Designing a nanobody against a Bacillales nucleoside deaminase

The starting design is a 126-residue nanobody that lies across a helix and a neighbouring strand of its target, a nucleoside deaminase from Bacillales. All structures and binding effects described here are inferred by computation, not observed in experiments.

Target sequence: MNQKDYMQTAIDLASKNVRMTKGTPFGAVIVKDGEIIASGANDVHIIHDPTAHAEIQAIRQACEKLGREILDDCELYASGEPCSMCLGAIHWAGFKAVYFAADMDVSVKEGLTVTREPGSIPVKQLDMEGHEEEPFVLWRQLESNTTK

Starting nanobody sequence: QVQLVESGGGLVQAGGSLRLSCAASGNLSRVYAVGWYRQTPGSQRELVATIMLIPGSTAGNTNYVDSVKGRFTISGDNAKNTVYLQMSSLKPEDTAVYYCNLDNSLFSSDPEYEYWGQGTQVTVSS

A model of the two together, with the target as the first chain:
Amino acid sequence: MNQKDYMQTAIDLASKNVRMTKGTPFGAVIVKDGEIIASGANDVHIIHDPTAHAEIQAIRQACEKLGREILDDCELYASGEPCSMCLGAIHWAGFKAVYFAADMDVSVKEGLTVTREPGSIPVKQLDMEGHEEEPFVLWRQLESNTTK
Amino acid sequence: QVQLVESGGGLVQAGGSLRLSCAASGNLSRVYAVGWYRQTPGSQRELVATIMLIPGSTAGNTNYVDSVKGRFTISGDNAKNTVYLQMSSLKPEDTAVYYCNLDNSLFSSDPEYEYWGQGTQVTVSS
């Protein structure tokens, strides 16, 4: 299979998701060594999880199968342009490359919610008088004892 | 053309386990879906679990109805073109005829799209 075949598989997952679950039209596949090892479709409305985007579902499946959190030998193919949340997860996973097909304007024209503005929610630091550091002290002590 | 054969049903006591199989033969599309449904007399077939599959890949995307989450697992074996429903912690209310459904449809040029198995009886005694 080539890159267009991987992308077409992601697109077909998106179409199947619409037909089978009435979910949004997004699919993704993860490729390692020329094989599709993981896939995802948007399950937000089915499992009531706002993070269950196609890319996130595919990442979780790949990490579970490989027993690791870094996917730097994998490629991700997403049928639609990743949103800011998915792009963050993609960066944490460290993919070798990421490809997408439908740009975000296609989704916007269909009236789909493709992003939420991060600046609309107040994010405030609470003063915990140093207690916020207690877990880090414990972590340092345990790391010292395990000697990696 | 696709044909489906279900197997693995039977009689089991409450709390027991069964594994249903759905073996597919024929040409499978680039992406296909298998659903397990169940039916009691006088009722419509009800969805239990689904999996979306890619031939030649271990990838699969699963979904379950609330009443079976944590007790049932749907999985695929691509080498055998077979989908399994592993049922654990079975309850008398799980008693039904179980059917597999295969949706082979793709956008345009697809030869066929939906197939049903003959059904297999699952009976859970208290």

Numbering runs sequentially along each chain, without an antibody numbering scheme. The binder's CDR1 rests on the target helix at Q8, T9, D12, L13 and K16, and CDR3 meets it around K16, R19 and M20. CDR2 and the adjoining framework follow the target strand from I36 to G40 and reach Q61 and K65 on another helix. Each step alters the current lead, the best design so far, and is compared with it.

The first step changes the binder from Y to W at position 32, A to F at 33, I to L at 54 and T to V at 58. Y32 grazes target K16, A33 rests against K16 and M20, I54 touches T9, and T58 hydrogen bonds to K65. Predicted affinity decreases sharply, and the set is dropped. No reliable pose emerges. Crowding at 33 or losing the hydroxyl at 58 could contribute, but the changes cannot be separated.

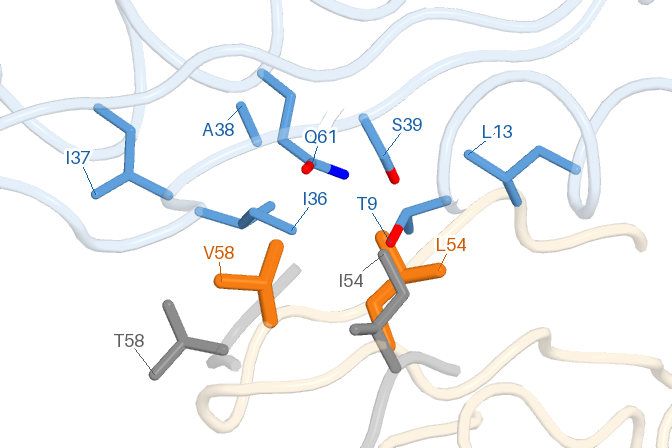
I to L at 54 and T to V at 58 near target T9, I36 and Q61, with old side chains gray, new ones orange and target residues blue. Only one of the repeated predictions is pictured each time, with dashes for its possible hydrogen bonds; the text goes by what most predictions agree on, which may be fewer bonds.

The next step is N to S at position 104 in CDR3, where the asparagine only brushes target K16. The change is expected to hurt binding and is not kept. Serine brushes K16 just as lightly, so the contacts do not explain the loss.

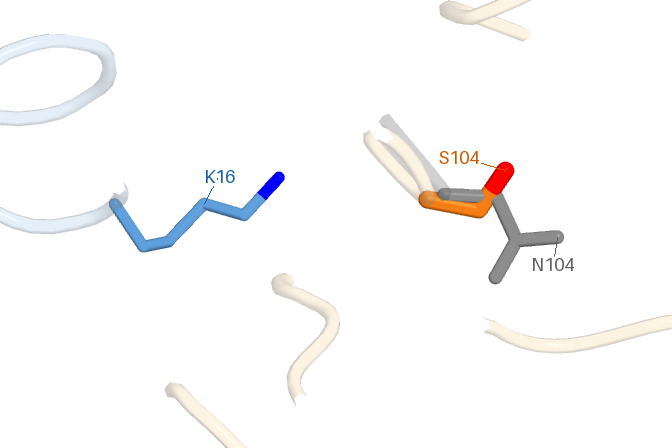
N to S at 104 beside target K16.

Next door comes S to N at position 105. The serine hydrogen bonds to target R19 and, through its backbone, to K16. Predicted affinity is essentially unchanged, and serine stays. Asparagine keeps the backbone bond and leans on R19, while the backbone of binder S108 picks up a bond to that arginine. One polar contact may simply replace another.

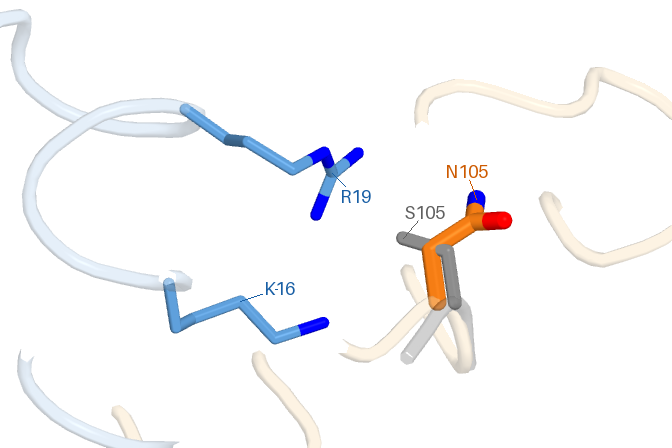
S to N at 105 with target K16 and R19.

A combined step makes R to G at position 30, Y to F at 32, I to P at 54 and T to H at 58. R30 lies against target Q8 and T9 and forms a salt bridge with D12. Y32 skims K16, I54 touches T9, and T58 bonds to K65. The set is predicted to weaken binding and is discarded. The binder shifts: G30 and F32 make no lasting contact, P54 meets L13 and S39, and H58 hardly reaches K65. CDR1 gains hydrogen bonds to K16, but binder S57, A59 and N61 lose contacts along the target strand, which probably outweighs that gain.

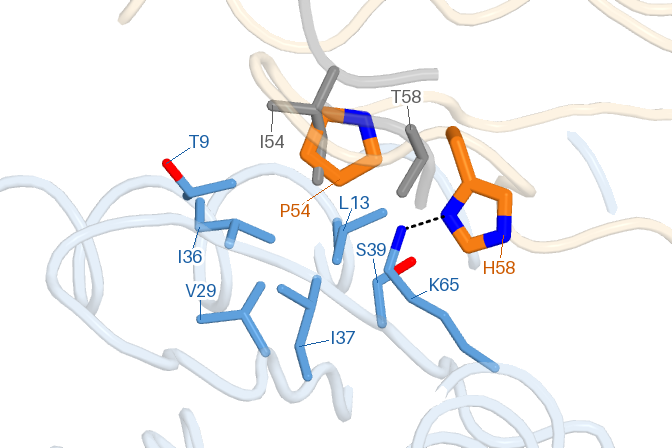
I to P at 54 and T to H at 58 among target T9, L13, S39 and K65.

T to S at position 58 follows on its own. The threonine bonds to target K65 through both backbone and side chain. The predicted effect is about neutral, so the current lead stands. Serine loses the backbone bond but keeps the side-chain one, and binder S109 gains a bond to target R19. Threonine's hydroxyl appears to matter more than its methyl group.

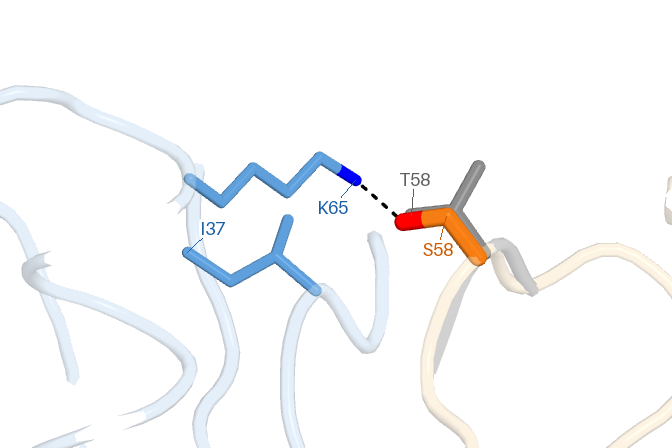
T to S at 58 near target I37 and K65.

Another step combines S to P at position 29, M to L at 52, N to D at 104 and D to S at 110. M52 rests on target K16 and N104 grazes it, while S29 and D110 have no persistent target contact. Together they are predicted to diminish binding greatly, and none is retained. The complex cannot be modelled with confidence, and no single cause can be assigned.

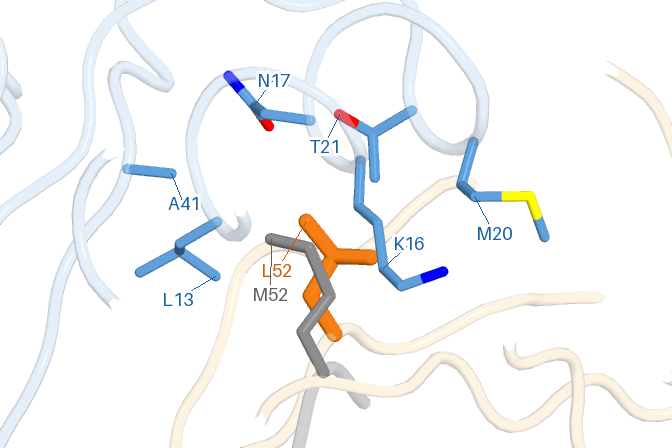
M to L at 52 facing target L13, K16, N17 and M20.

The following step is T to M at position 58, again replacing the hydrogen-bonding partner of target K65. Predicted affinity decreases, and threonine remains. Methionine merely lies against the lysine. Binder N61 trades its bonds with target S39 for one with D43, and binder D103 loses touch with M20. Set beside the serine result, this suggests that a small hydroxyl side chain suits the spot.

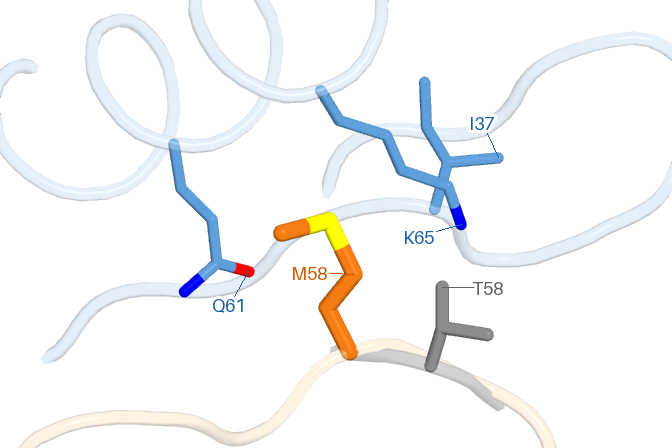
T to M at 58 with target I37, Q61 and K65.

In CDR3, the next change is D to Y at position 103. The aspartate forms a salt bridge and a backbone hydrogen bond with target K16, and touches M20. This is expected to hurt binding badly and is rejected. There is no dependable pose to inspect, but a bulky neutral ring probably cannot replace a compact negative charge beside the lysine.

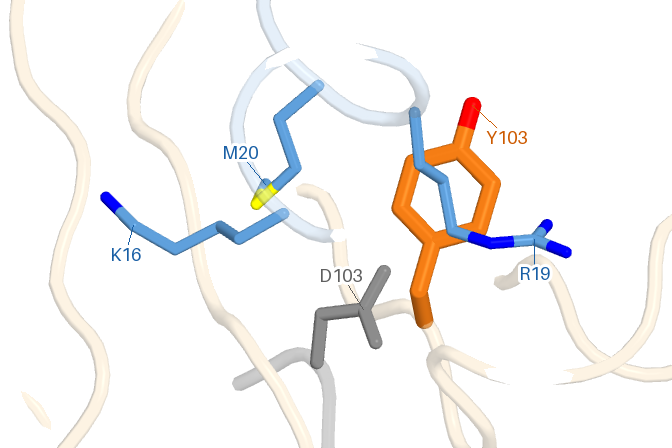
D to Y at 103 beside target K16, R19 and M20.

The next step brings R to M at position 30, A to M at 59, S to W at 105 and L to K at 106. R30 pairs with target D12, A59 sits against A38, S105 bonds to K16 and R19, and L106 touches D12. The combination is predicted to weaken binding severely and is set aside. No trustworthy pose results. Added bulk and a lost salt bridge are both plausible causes, though neither is isolated.

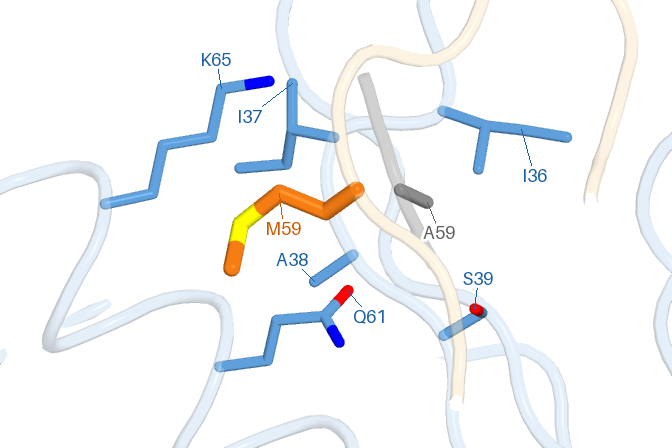
A to M at 59 near target I37, A38 and S39.

A step confined to CDR3 makes S to D at position 105, L to S at 106, F to Y at 107 and Y to W at 113. S105 bonds to target K16 and R19, and L106 touches D12, while neither aromatic residue has a stable target contact. Predicted affinity increases, and all four changes enter the current lead. D105 keeps the backbone bond to K16 and forms a salt bridge with R19. W113 also lies against R19, Y107 reaches S15, and S106 lets go of the target. An acid and an aromatic ring are natural partners for arginine, which may explain the gain, but the credit belongs to the set.

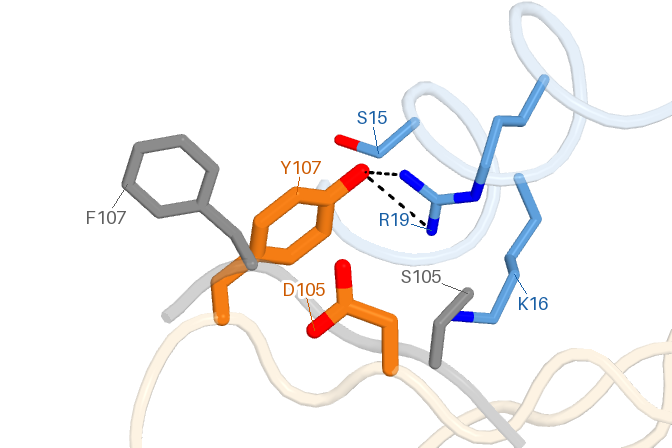
S to D at 105 and F to Y at 107 with target S15, K16 and R19.

On this background come R to Q at position 30, T to W at 50, S to L at 57 and D to Y at 103. R30 now forms salt bridges with target D5 and D12, T50 touches M20, S57 bonds to the backbone of I36, and D103 pairs with K16 and R19. Predicted affinity decreases steeply, and the current lead is unchanged. The model finds no convincing pose. Tyrosine at 103 was already damaging alone and may be enough to account for this.

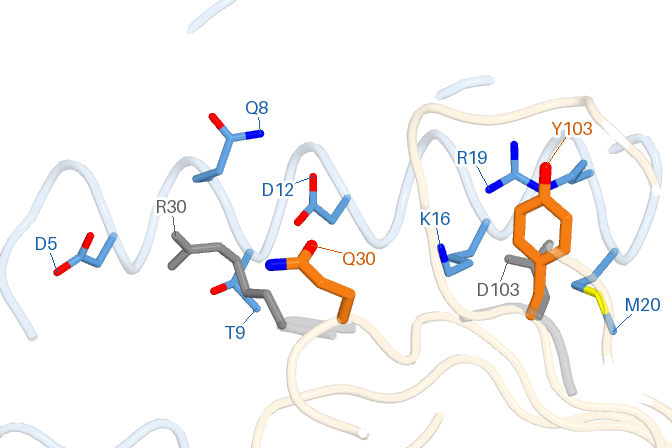
D to Y at 103 and R to Q at 30, overlaid on the earlier pose, with target D5, D12, K16 and R19.

S to D at position 57 is then tried singly, replacing the hydroxyl that bonds to the backbone of target I36. It is predicted to diminish binding and is not adopted. Aspartate only skims I36, I37 and K65. Binder A59 loses its contact with target A38, and G60 its bond to Q61. A carboxylate cannot donate a hydrogen bond as serine does, which may loosen this stretch from the strand.

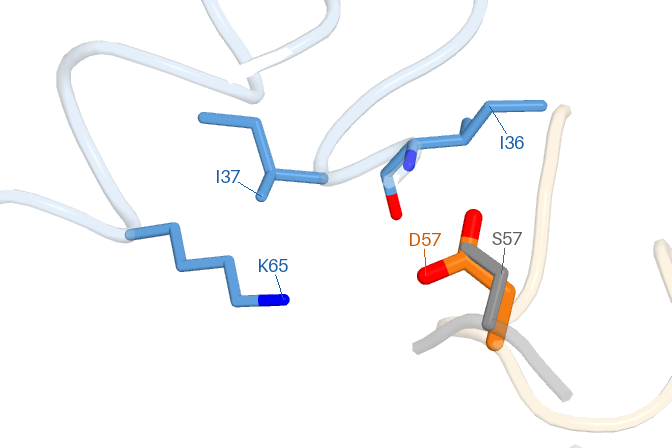
S to D at 57 near target I36, I37 and K65.

The same serine, bonded to target I36, next undergoes S to W at position 57. The change is expected to hurt binding greatly, so serine stays. No credible pose is found. Tryptophan is probably too large to let the loop approach the strand closely.

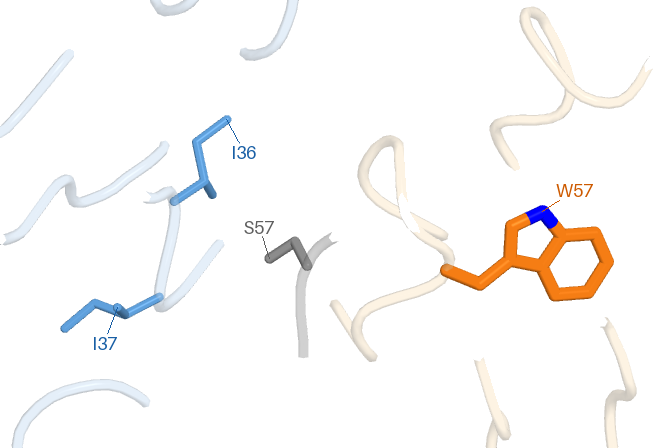
S to W at 57, overlaid on the earlier pose, beside target I36 and I37.

Back in CDR3, the step is Y to Q at position 107, whose ring rests on target S15. Predicted affinity holds roughly level, and tyrosine is retained. Glutamine hydrogen bonds to S15, and the backbone of binder V31 gains a bond to target K16. This position seems to accept either packing or a polar contact.

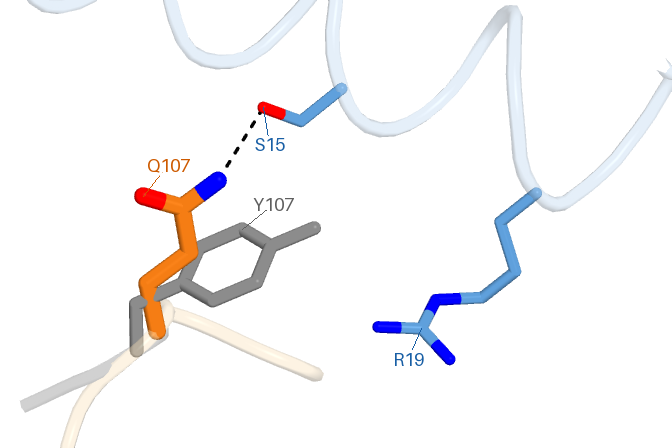
Y to Q at 107 with target S15 and R19.

The next change is I to N at position 54, where isoleucine nestles against target T9 and I36. It is predicted to weaken binding drastically and is discarded. The binder has no well-defined pose. A polar amide is likely a poor substitute for hydrocarbon on this largely nonpolar patch.

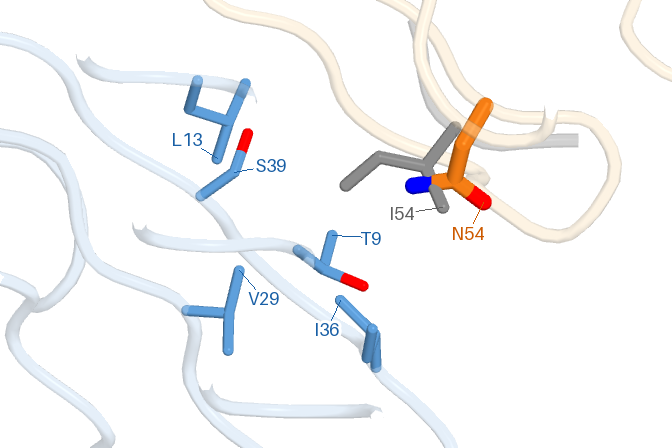
I to N at 54, overlaid on the earlier pose, among target T9, L13 and I36.

Then comes S to P at position 108, a CDR3 residue with no lasting target contact. This is predicted to boost binding, and proline joins the current lead. It makes no lasting contact either. However, binder D103 gains a backbone bond to target K16, and Y107 moves from S15 to Q8. Proline restricts the backbone, so it may hold the loop in a favorable shape.

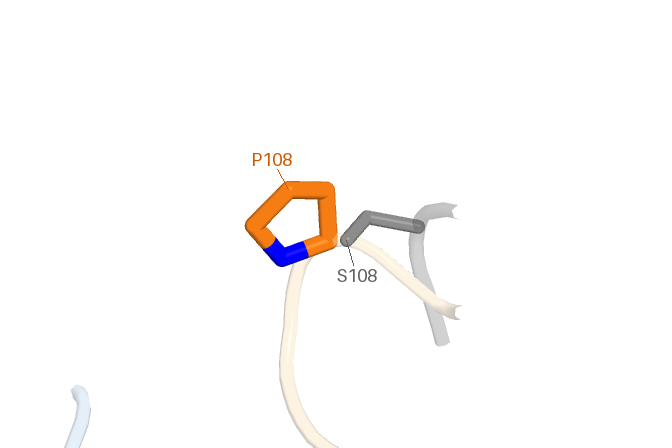
S to P at 108, with no target residue close enough to be drawn.

In CDR2, the next step is M to F at position 52, where methionine lies against target L13 and K16. The change is predicted to strengthen binding and is carried forward. Phenylalanine keeps those contacts and extends to N17, M20 and A41. Binder A33 meets target K16 and D66 bonds to H48, though I54 loses touch with I36. The broad, rigid ring probably fills the space between helix and strand more completely.

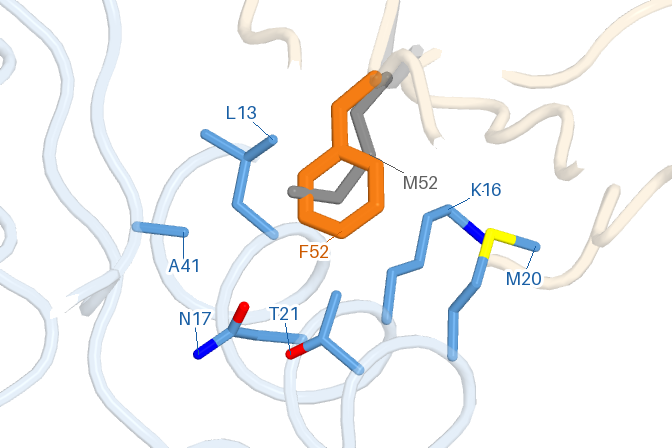
M to F at 52 among target L13, K16, N17, M20 and A41.

This design is the best overall, with a confidently modelled interface and predicted binding far stronger than at the start. It carries F52, D105, S106, Y107, P108 and W113.

Final nanobody sequence: QVQLVESGGGLVQAGGSLRLSCAASGNLSRVYAVGWYRQTPGSQRELVATIFLIPGSTAGNTNYVDSVKGRFTISGDNAKNTVYLQMSSLKPEDTAVYYCNLDNDSYPSDPEWEYWGQGTQVTVSS

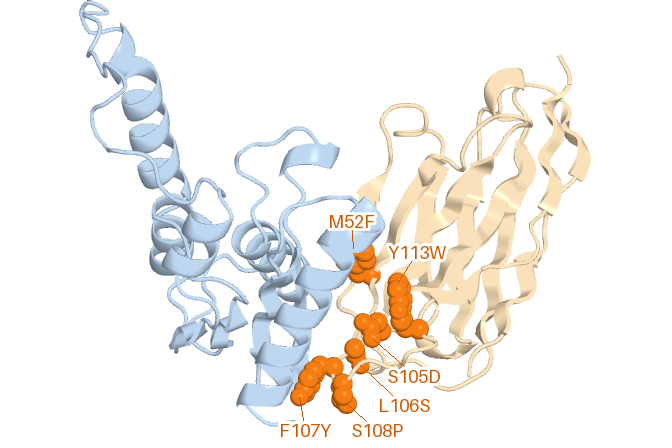
The whole final complex, with the target pale blue, the binder pale orange and side chains that differ from the start as orange spheres.

The predictions favor a binder that meets target K16 and R19 with negative charge. Aspartate at binder position 103 has the most direct support, while D105 and W113 are supported only as part of a set. Proline at 108 is expected to help, apparently by shaping that loop. Beside the helix, the predictions favor nonpolar packing: phenylalanine at 52 against target L13, K16 and M20, and isoleucine at 54 against T9, with V31 and A33 also covering the helix.

Along the strand, the modelled interface prefers small hydrogen-bonding side chains, with serine at binder position 57 for the backbone of target I36 and threonine or serine at 58 for K65. Binder A59, G60 and N61 continue that close fit, while position 107 tolerates tyrosine or glutamine. The changes to avoid, by these predictions, are bulk or negative charge at 57, a long nonpolar chain at 58, a polar amide at 54, tyrosine at 103 and serine at 104.